Q: The target is a prophage protein from Enterobacterales, or possibly one domain of it: MRKEKCLEDAMNQVLQAQAVLSVWLKTTTTDDGDVPDMIDAVMTILNGAADVIAEHIPTGAGAENE

The starting antibody Fv, with each chain numbered sequentially, is: VH: QVQLVQSGGGVVQPGRSLKLSCLASGYISDFSIINWVKQRPGRGLEWIGRILLILDTTHYNQDFKDRFTISRDKSKNTLYLQMNSLRPEDTAVYYCAREFLNSADDWGQGTLVTVSS VL: DIQMTQSPSTLSASVGDRVTITCKASENVYSYLSWYQQKPGKAPKLLIYGASNLQTGVPSRFSGSGSGTDFTLTISSLQPDDFATYYCGQDYGSLSTFGQGTKVEVK

Here is the predicted structure of the unmutated complex.
Amino acid sequence: MRKEKCLEDAMNQVLQAQAVLSVWLKTTTTDDGDVPDMIDAVMTILNGAADVIAEHIPTGAGAENE
Amino acid sequence: QVQLVQSGGGVVQPGRSLKLSCLASGYISDFSIINWVKQRPGRGLEWIGRILLILDTTHYNQDFKDRFTISRDKSKNTLYLQMNSLRPEDTAVYYCAREFLNSADDWGQGTLVTVSS
Amino acid sequence: DIQMTQSPSTLSASVGDRVTITCKASENVYSYLSWYQQKPGKAPKLLIYGASNLQTGVPSRFSGSGSGTDFTLTISSLQPDDFATYYCGQDYGSLSTFGQGTKVEVK
Repeated sequence: MRKEKCLEDAMNQVLQAQAVLSVWLKTTTTDDGDVPDMIDAVMTILNGAADVIAEHIPTGAGAENE
Repeated sequence: QVQLVQSGGGVVQPGRSLKLSCLASGYISDFSIINWVKQRPGRGLEWIGRILLILDTTHYNQDFKDRFTISRDKSKNTLYLQMNSLRPEDTAVYYCAREFLNSADDWGQGTLVTVSS
Repeated sequence: DIQMTQSPSTLSASVGDRVTITCKASENVYSYLSWYQQKPGKAPKLLIYGASNLQTGVPSRFSGSGSGTDFTLTISSLQPDDFATYYCGQDYGSLSTFGQGTKVEVK
């Protein structure tokens, strides 16, 4: 049975959101108005979040045992 | 982690065509972007274009757009650079590079193309 | 097209020196700038992405800074392995461009 989302799952979801925004930004042109700036604003908001989550994932073999 | 193994280079006459291959060995995320980069002997890096794997769309440096085409065969996990109407100034090493989350740390070994009479 | 201008084109340095390479964009690229190292006969190697993020496996003597149009790569104490050519590359929007490169060579 699959357990609820763990810190690794949350970290990966943040990375996936950043990946979507990164690809989206590359599809933008000057015809897209403020869209590139809005994408960058969200990328700026997310910057470092996955790293902070990663710092709180237990290191070592026994950290997640119940 | 992906290894990019390049092939398809060689010596060709001006005006001819050549198709370079970039085999992705290992897992490659649909959100990856494959870039093609040119480097003439003793010169700097020049971006040719890219393919956005999730969208299956391409973008090109204007200098190459009329002669070079980027494509993918998903079933073979291979990216291609089709080069048409080759000129002597196309003599270069050509790289494919995988980018994910603005991190292009997976580069192929490079393929030498020599265009000479 | 966004042009990237690196300075200097060539830099002579000794082991232990602090090395600074700059990259200037012709338009705002926010923080969508990467730094690459290349040695003769080898593919480029990513050092810094997102202007300031150190790539996994890259020594901490490398650091990046800047945003917008002005960016800097710093090597705090040059090592023998660091003699190479360095490129910046911007990746804002649908087109990418590289700087012309900076060769760091033995003084």

A: Every structure here is a model, and whether a change strengthens, weakens or maintains binding is computed, not measured.

Q: What does heavy-chain L101F do in CDR-H3?

A: It scores level with the starting design, which remains the current lead. Leucine lies against the target's Q18 and A19, while phenylalanine keeps Q18 and exchanges A19 for M43. The larger ring seems to trade one contact for another without a net gain.

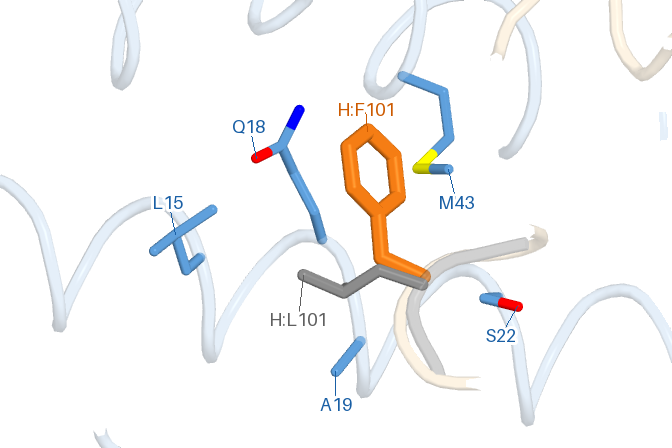
Heavy-chain L101F near the target's Q18, A19 and M43, with the old side chain gray, the new one orange and target residues blue. Only one of the repeated predictions is pictured each time, with dashes for its possible hydrogen bonds; the discussion ignores those that don't recur across predictions.

Q: And heavy-chain L101A, at the same position?

A: This change is expected to enhance affinity, and it becomes the current lead. Alanine still reaches the target's Q18 and A19, although heavy-chain F31 loses touch with A19. A methyl group may be all that is needed against this helix, but the contacts do not explain the gain.

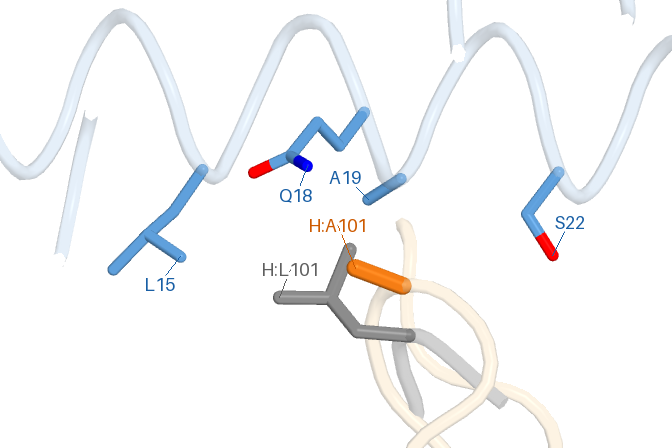
Heavy-chain L101A beside the target's L15, Q18, A19 and S22.

Q: How does light-chain S94F fare in CDR-L3?

A: It scores far below the current lead. Serine only grazes the target's K26, and with phenylalanine the complex can no longer be modelled reliably. One possibility is that a bulky ring has no room where this loop approaches the target.

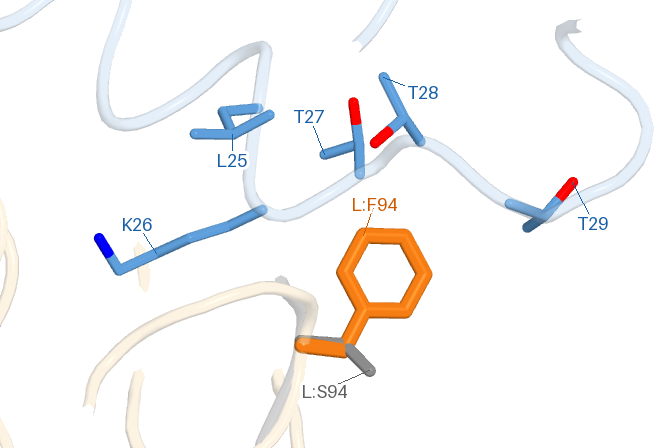
Light-chain S94F, overlaid on the earlier design's pose, with target residues L25 through T29.

Q: The next step pairs heavy-chain N102S with light-chain Y49S. What happens?

A: Predicted affinity is essentially unchanged, and neither change is kept. In CDR-H3, N102 hydrogen-bonds to the target's S22, whereas serine just brushes S22 and M43. The framework residue Y49 hydrogen-bonds to the target's D51, and its replacement makes no lasting contact. Both bonds appear dispensable, perhaps because water can satisfy these polar groups about as well.

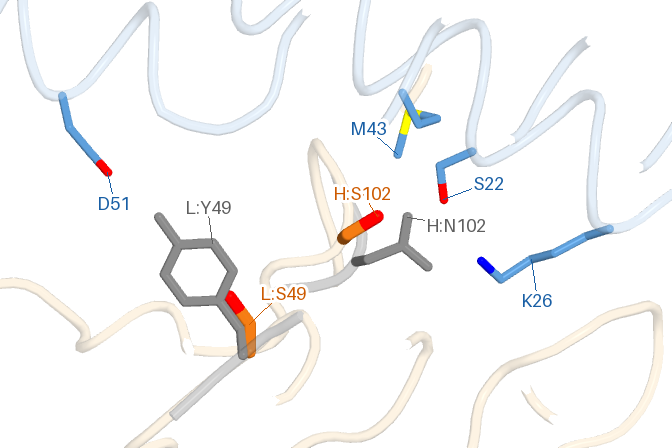
Heavy-chain N102S and light-chain Y49S with the target's S22, K26, M43 and D51.

Q: What about heavy-chain I33G in CDR-H1?

A: The variant scores below the current lead. Isoleucine rests against the target's V23 and K26, and the glycine version has no dependable placement on the target. A branched hydrophobic side chain suits valine and the carbon stem of lysine, so removing it probably costs packing and may also loosen the loop.

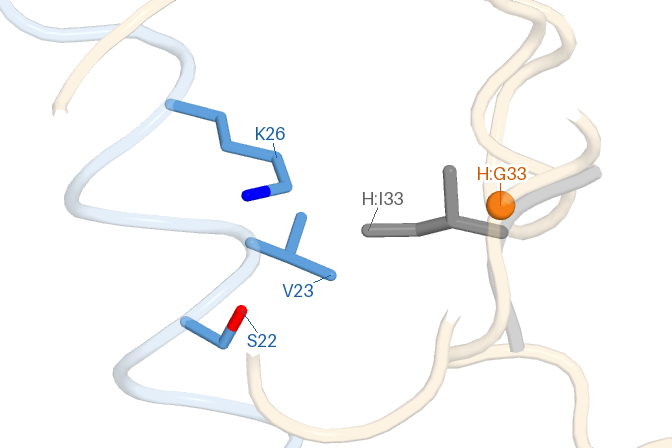
Heavy-chain I33G next to the target's S22, V23 and K26.

Q: Suppose heavy-chain F31Y is combined with light-chain Y32R?

A: The pair scores about even with the current lead and is not carried forward. In CDR-H1, tyrosine keeps phenylalanine's contact with the target's V20 and adds Q16. In CDR-L1, Y32 lies against the target's L25 and D40 and hydrogen-bonds to D40. Arginine keeps L25 and reaches M43, but forms no salt bridge with D40 despite their opposite charges. Light-chain N53 also settles against the target's N47. The two changes could each be neutral, or could offset one another.

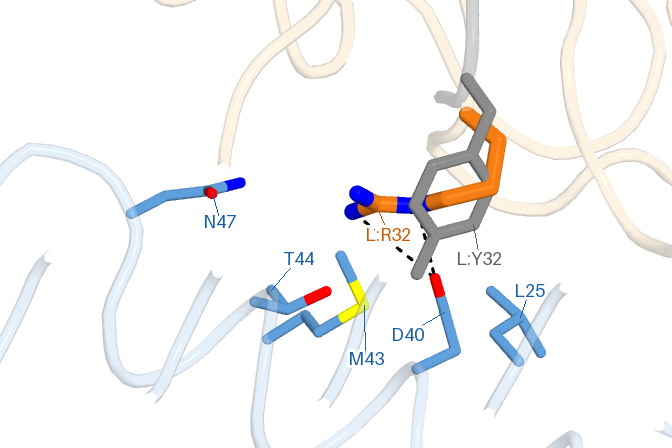
Light-chain Y32R among the target's L25, D40, M43, T44 and N47.

Q: Does heavy-chain L55S in CDR-H2 make a difference?

A: No appreciable one is predicted, so the current lead stays. Leucine only skims the target's V23 and T27, and serine has no persistent contact. There was apparently little packing to lose.

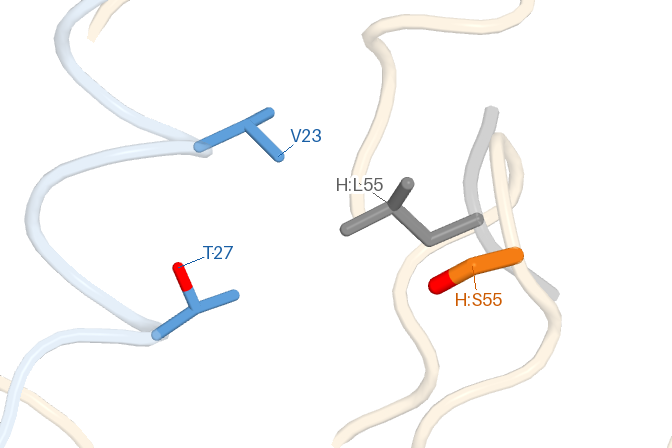
Heavy-chain L55S near the target's V23 and T27.

Q: What follows from light-chain Y32F?

A: It scores alongside the current lead and is not adopted. Removing the hydroxyl ends the hydrogen bond to the target's D40, but the ring stays against L25 and D40 and adds I39. Light-chain Y30, Y49 and N53 also lose their hydrogen bonds to the target's D37, D51 and N47, respectively. Meanwhile, Y30 gains packing against P36 and D37, and heavy-chain L52 against K26. The new packing may make up for the lost bonds.

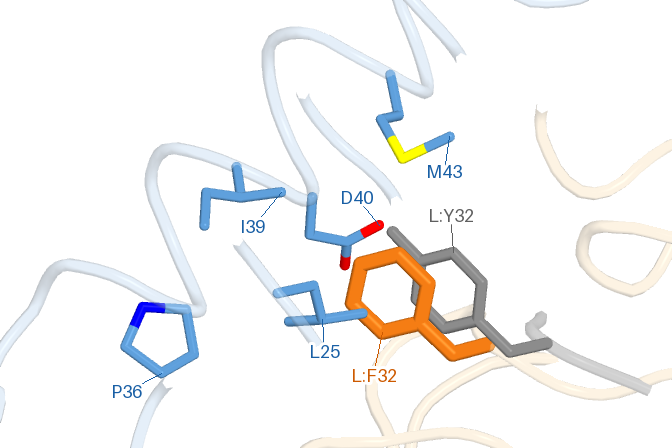
Light-chain Y32F with the target's L25, P36, I39, D40 and M43.

Q: And heavy-chain L52G in CDR-H2?

A: That is expected to reduce affinity sharply. Leucine makes only light contact with the target's V23, K26 and T27, yet with glycine no convincing complex emerges. Such faint contacts do not account for so large a drop. The leucine may support the loop's shape, which flexible glycine would do poorly.

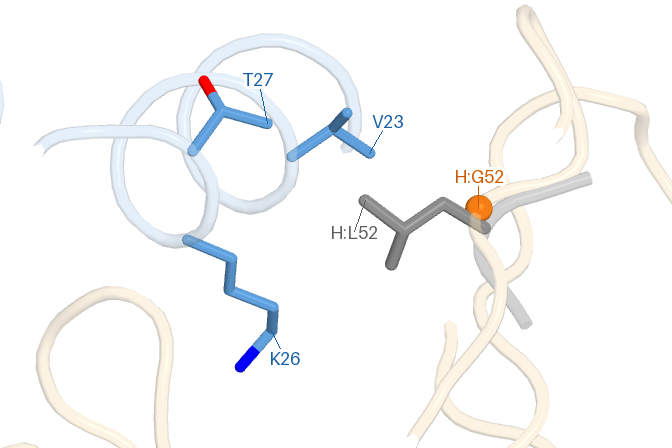
Heavy-chain L52G beside the target's V23, K26 and T27.

Q: What does light-chain G93R do in CDR-L3?

A: It scores above the current lead and takes its place, with heavy-chain A101 retained. Glycine scarcely meets the target's L25 and K26. Arginine lies along L25, T28 and T29, and hydrogen-bonds to the backbone of T28 and T29 and to the T28 side chain. These threonines sit in a loop, where backbone oxygens are often free to accept bonds. A long side chain tipped with donors is a plausible match for them.

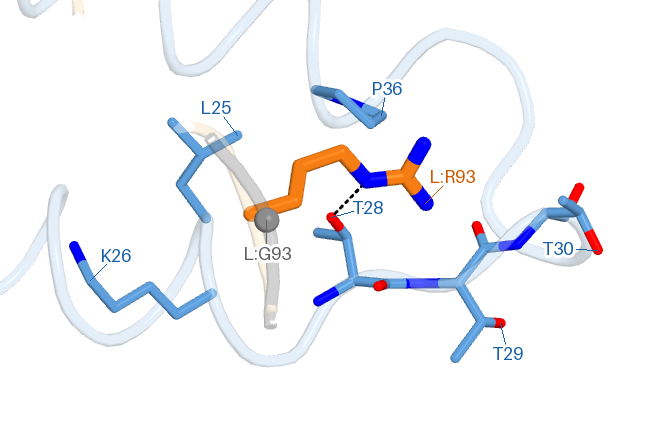
Light-chain G93R with the target's L25, K26, T28, T29, T30 and P36.

Q: With that arginine present, how does heavy-chain A101F compare?

A: It roughly ties with the current lead, so alanine stays. As before, phenylalanine contacts the target's Q18 and M43 in place of Q18 and A19. Heavy-chain F31 gains contact with V23, heavy-chain L52 with K26 and light-chain Y30 with D37, while heavy-chain L55, H59 and F100 lose V23, K26 and L15, respectively. The tie suggests that alanine's earlier advantage is not a simple rule that smaller is better.

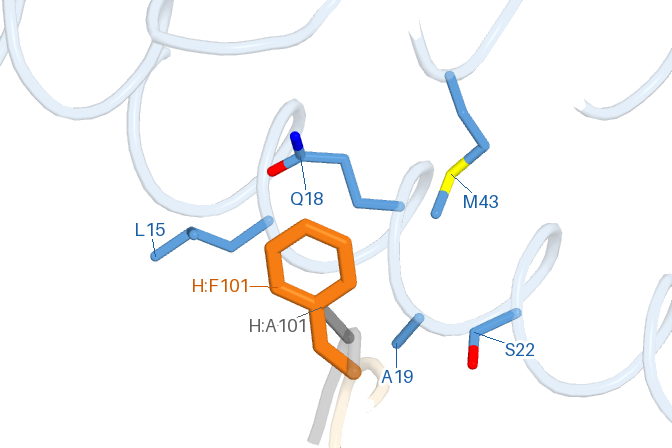
Heavy-chain A101F near the target's L15, Q18, A19, S22 and M43.

Q: What is the result of heavy-chain R50G in CDR-H2?

A: The prediction is reduced affinity, and the change is dropped. Arginine lies against the target's K26, while glycine holds no contact, and heavy-chain H59 loses K26 too. New backbone hydrogen bonds between K26 and light-chain D91 and R93 do not compensate, nor does heavy-chain F31 touching A19. Since arginine and lysine are both positive, R50 presumably contributes through its shape and packing.

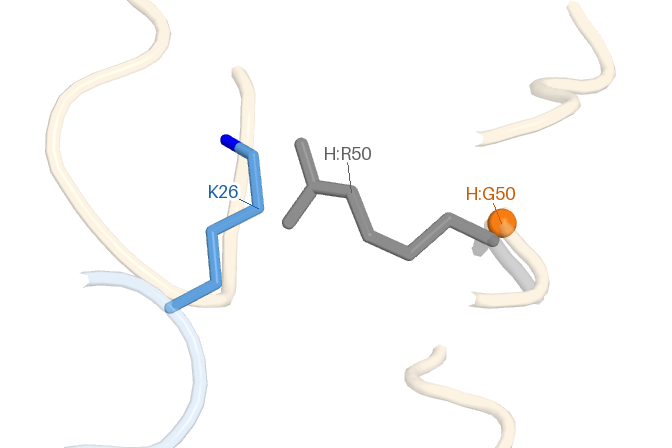
Heavy-chain R50G next to the target's K26.

Q: How do light-chain Y30R and Y92W fare together?

A: They score far above the current lead, and both are carried forward. In CDR-L1, arginine replaces tyrosine's hydrogen bond to the target's D37 with a salt bridge and keeps the contact with D40. In CDR-L3, tyrosine touches L25, whereas tryptophan spreads across L25, P36, D37 and D40. A positive charge suits this acidic stretch of helix, and a broad ring suits the leucine and proline beside it, though neither change can be credited alone.

Elsewhere, light-chain R93 reaches the target's T30, light-chain S94 forms a backbone-to-backbone hydrogen bond with T28, and heavy-chain L52 meets V23. The gain comes despite the loss of the light-chain D91 salt bridge to K26, the heavy-chain H59 contact with K26 and the heavy-chain N102 bond to S22.

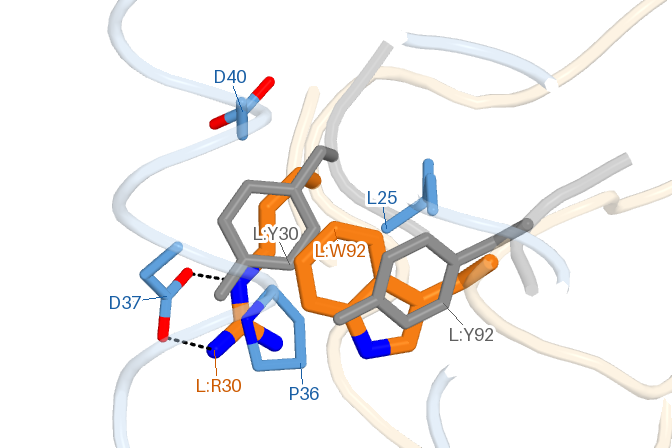
Light-chain Y30R and Y92W with the target's L25, P36, D37 and D40.

Q: What if light-chain R30G and R93G are made together?

A: A large reduction in affinity is expected, so both arginines stay. Glycine at 30 gives up the salt bridge to the target's D37 and the contact with D40. Glycine at 93 gives up T28, T29, T30 and P36, and merely grazes L25 and K26. Light-chain W92 also loses D37 and D40, and heavy-chain L52 loses V23. The D91, H59 and N102 contacts lost in the previous step return without rescuing the design. The arginines may help hold the tryptophan against the target, but this step cannot separate their shares.

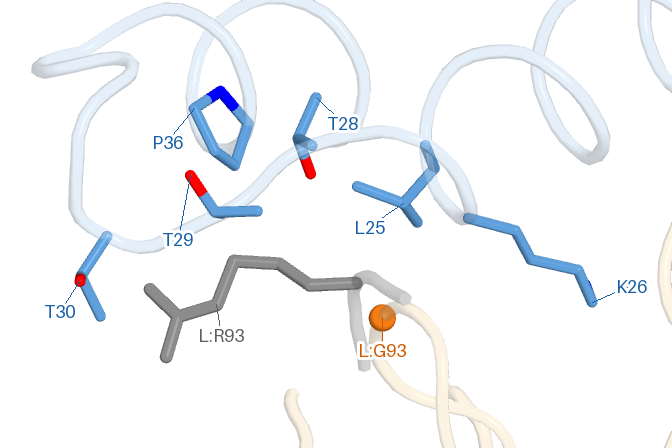
Light-chain R93G with the target's L25, K26, T28, T29, T30 and P36.

Q: What comes of heavy-chain F31Y with light-chain N53D?

A: The pair scores on a par with the current lead and is not kept. Tyrosine lies against the target's A19 and V20 just as phenylalanine does. In CDR-L2, asparagine hydrogen-bonds to the target's N47, which aspartate only brushes, and heavy-chain N102 gains a bond to K26. Neither the added hydroxyl nor the N47 bond seems decisive.

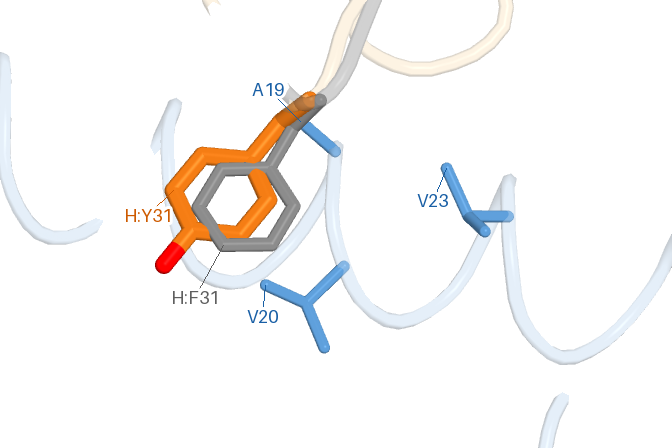
Heavy-chain F31Y beside the target's A19, V20 and V23.

Q: Which design is best overall?

A: The one carrying heavy-chain L101A and light-chain Y30R, Y92W and G93R. It scores far above the start, and its interface is predicted with confidence. Its sequence is: VH: QVQLVQSGGGVVQPGRSLKLSCLASGYISDFSIINWVKQRPGRGLEWIGRILLILDTTHYNQDFKDRFTISRDKSKNTLYLQMNSLRPEDTAVYYCAREFANSADDWGQGTLVTVSS VL: DIQMTQSPSTLSASVGDRVTITCKASENVRSYLSWYQQKPGKAPKLLIYGASNLQTGVPSRFSGSGSGTDFTLTISSLQPDDFATYYCGQDWRSLSTFGQGTKVEVK

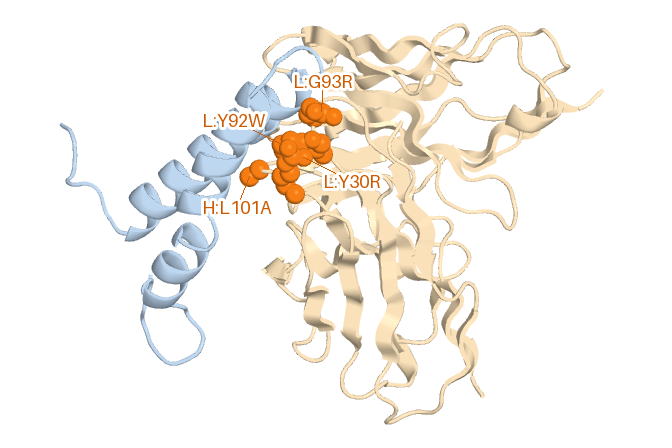
The whole final complex, with the target pale blue, the binder pale orange and side chains that differ from the start as orange spheres.

Q: What does this target want from a binder?

A: The predictions favor hydrophobic cover along the target helix from L15 to K26, supplied by heavy-chain F31, I33, L52, F100 and A101. Alanine suffices at 101, where phenylalanine brings no gain. The target's K26 sits among heavy-chain I33, R50 and L52, with acidic E99 providing a salt bridge.

On the light chain, they favor a long hydrogen-bond donor such as arginine at 93 for the target's T28 to T30 loop. They also favor, as a pair, a positive residue at 30 facing D37 and a broad aromatic at 92 covering L25, P36 and D40. Light-chain 32 adds packing against L25, and tyrosine or phenylalanine serves equally well.

The changes to avoid are glycine at heavy-chain 33, 50 or 52, removal of both light-chain arginines, and a bulky ring at light-chain 94. Heavy-chain 55 and the hydrogen bonds to the target's S22, N47 and D51 appear to matter much less for predicted affinity.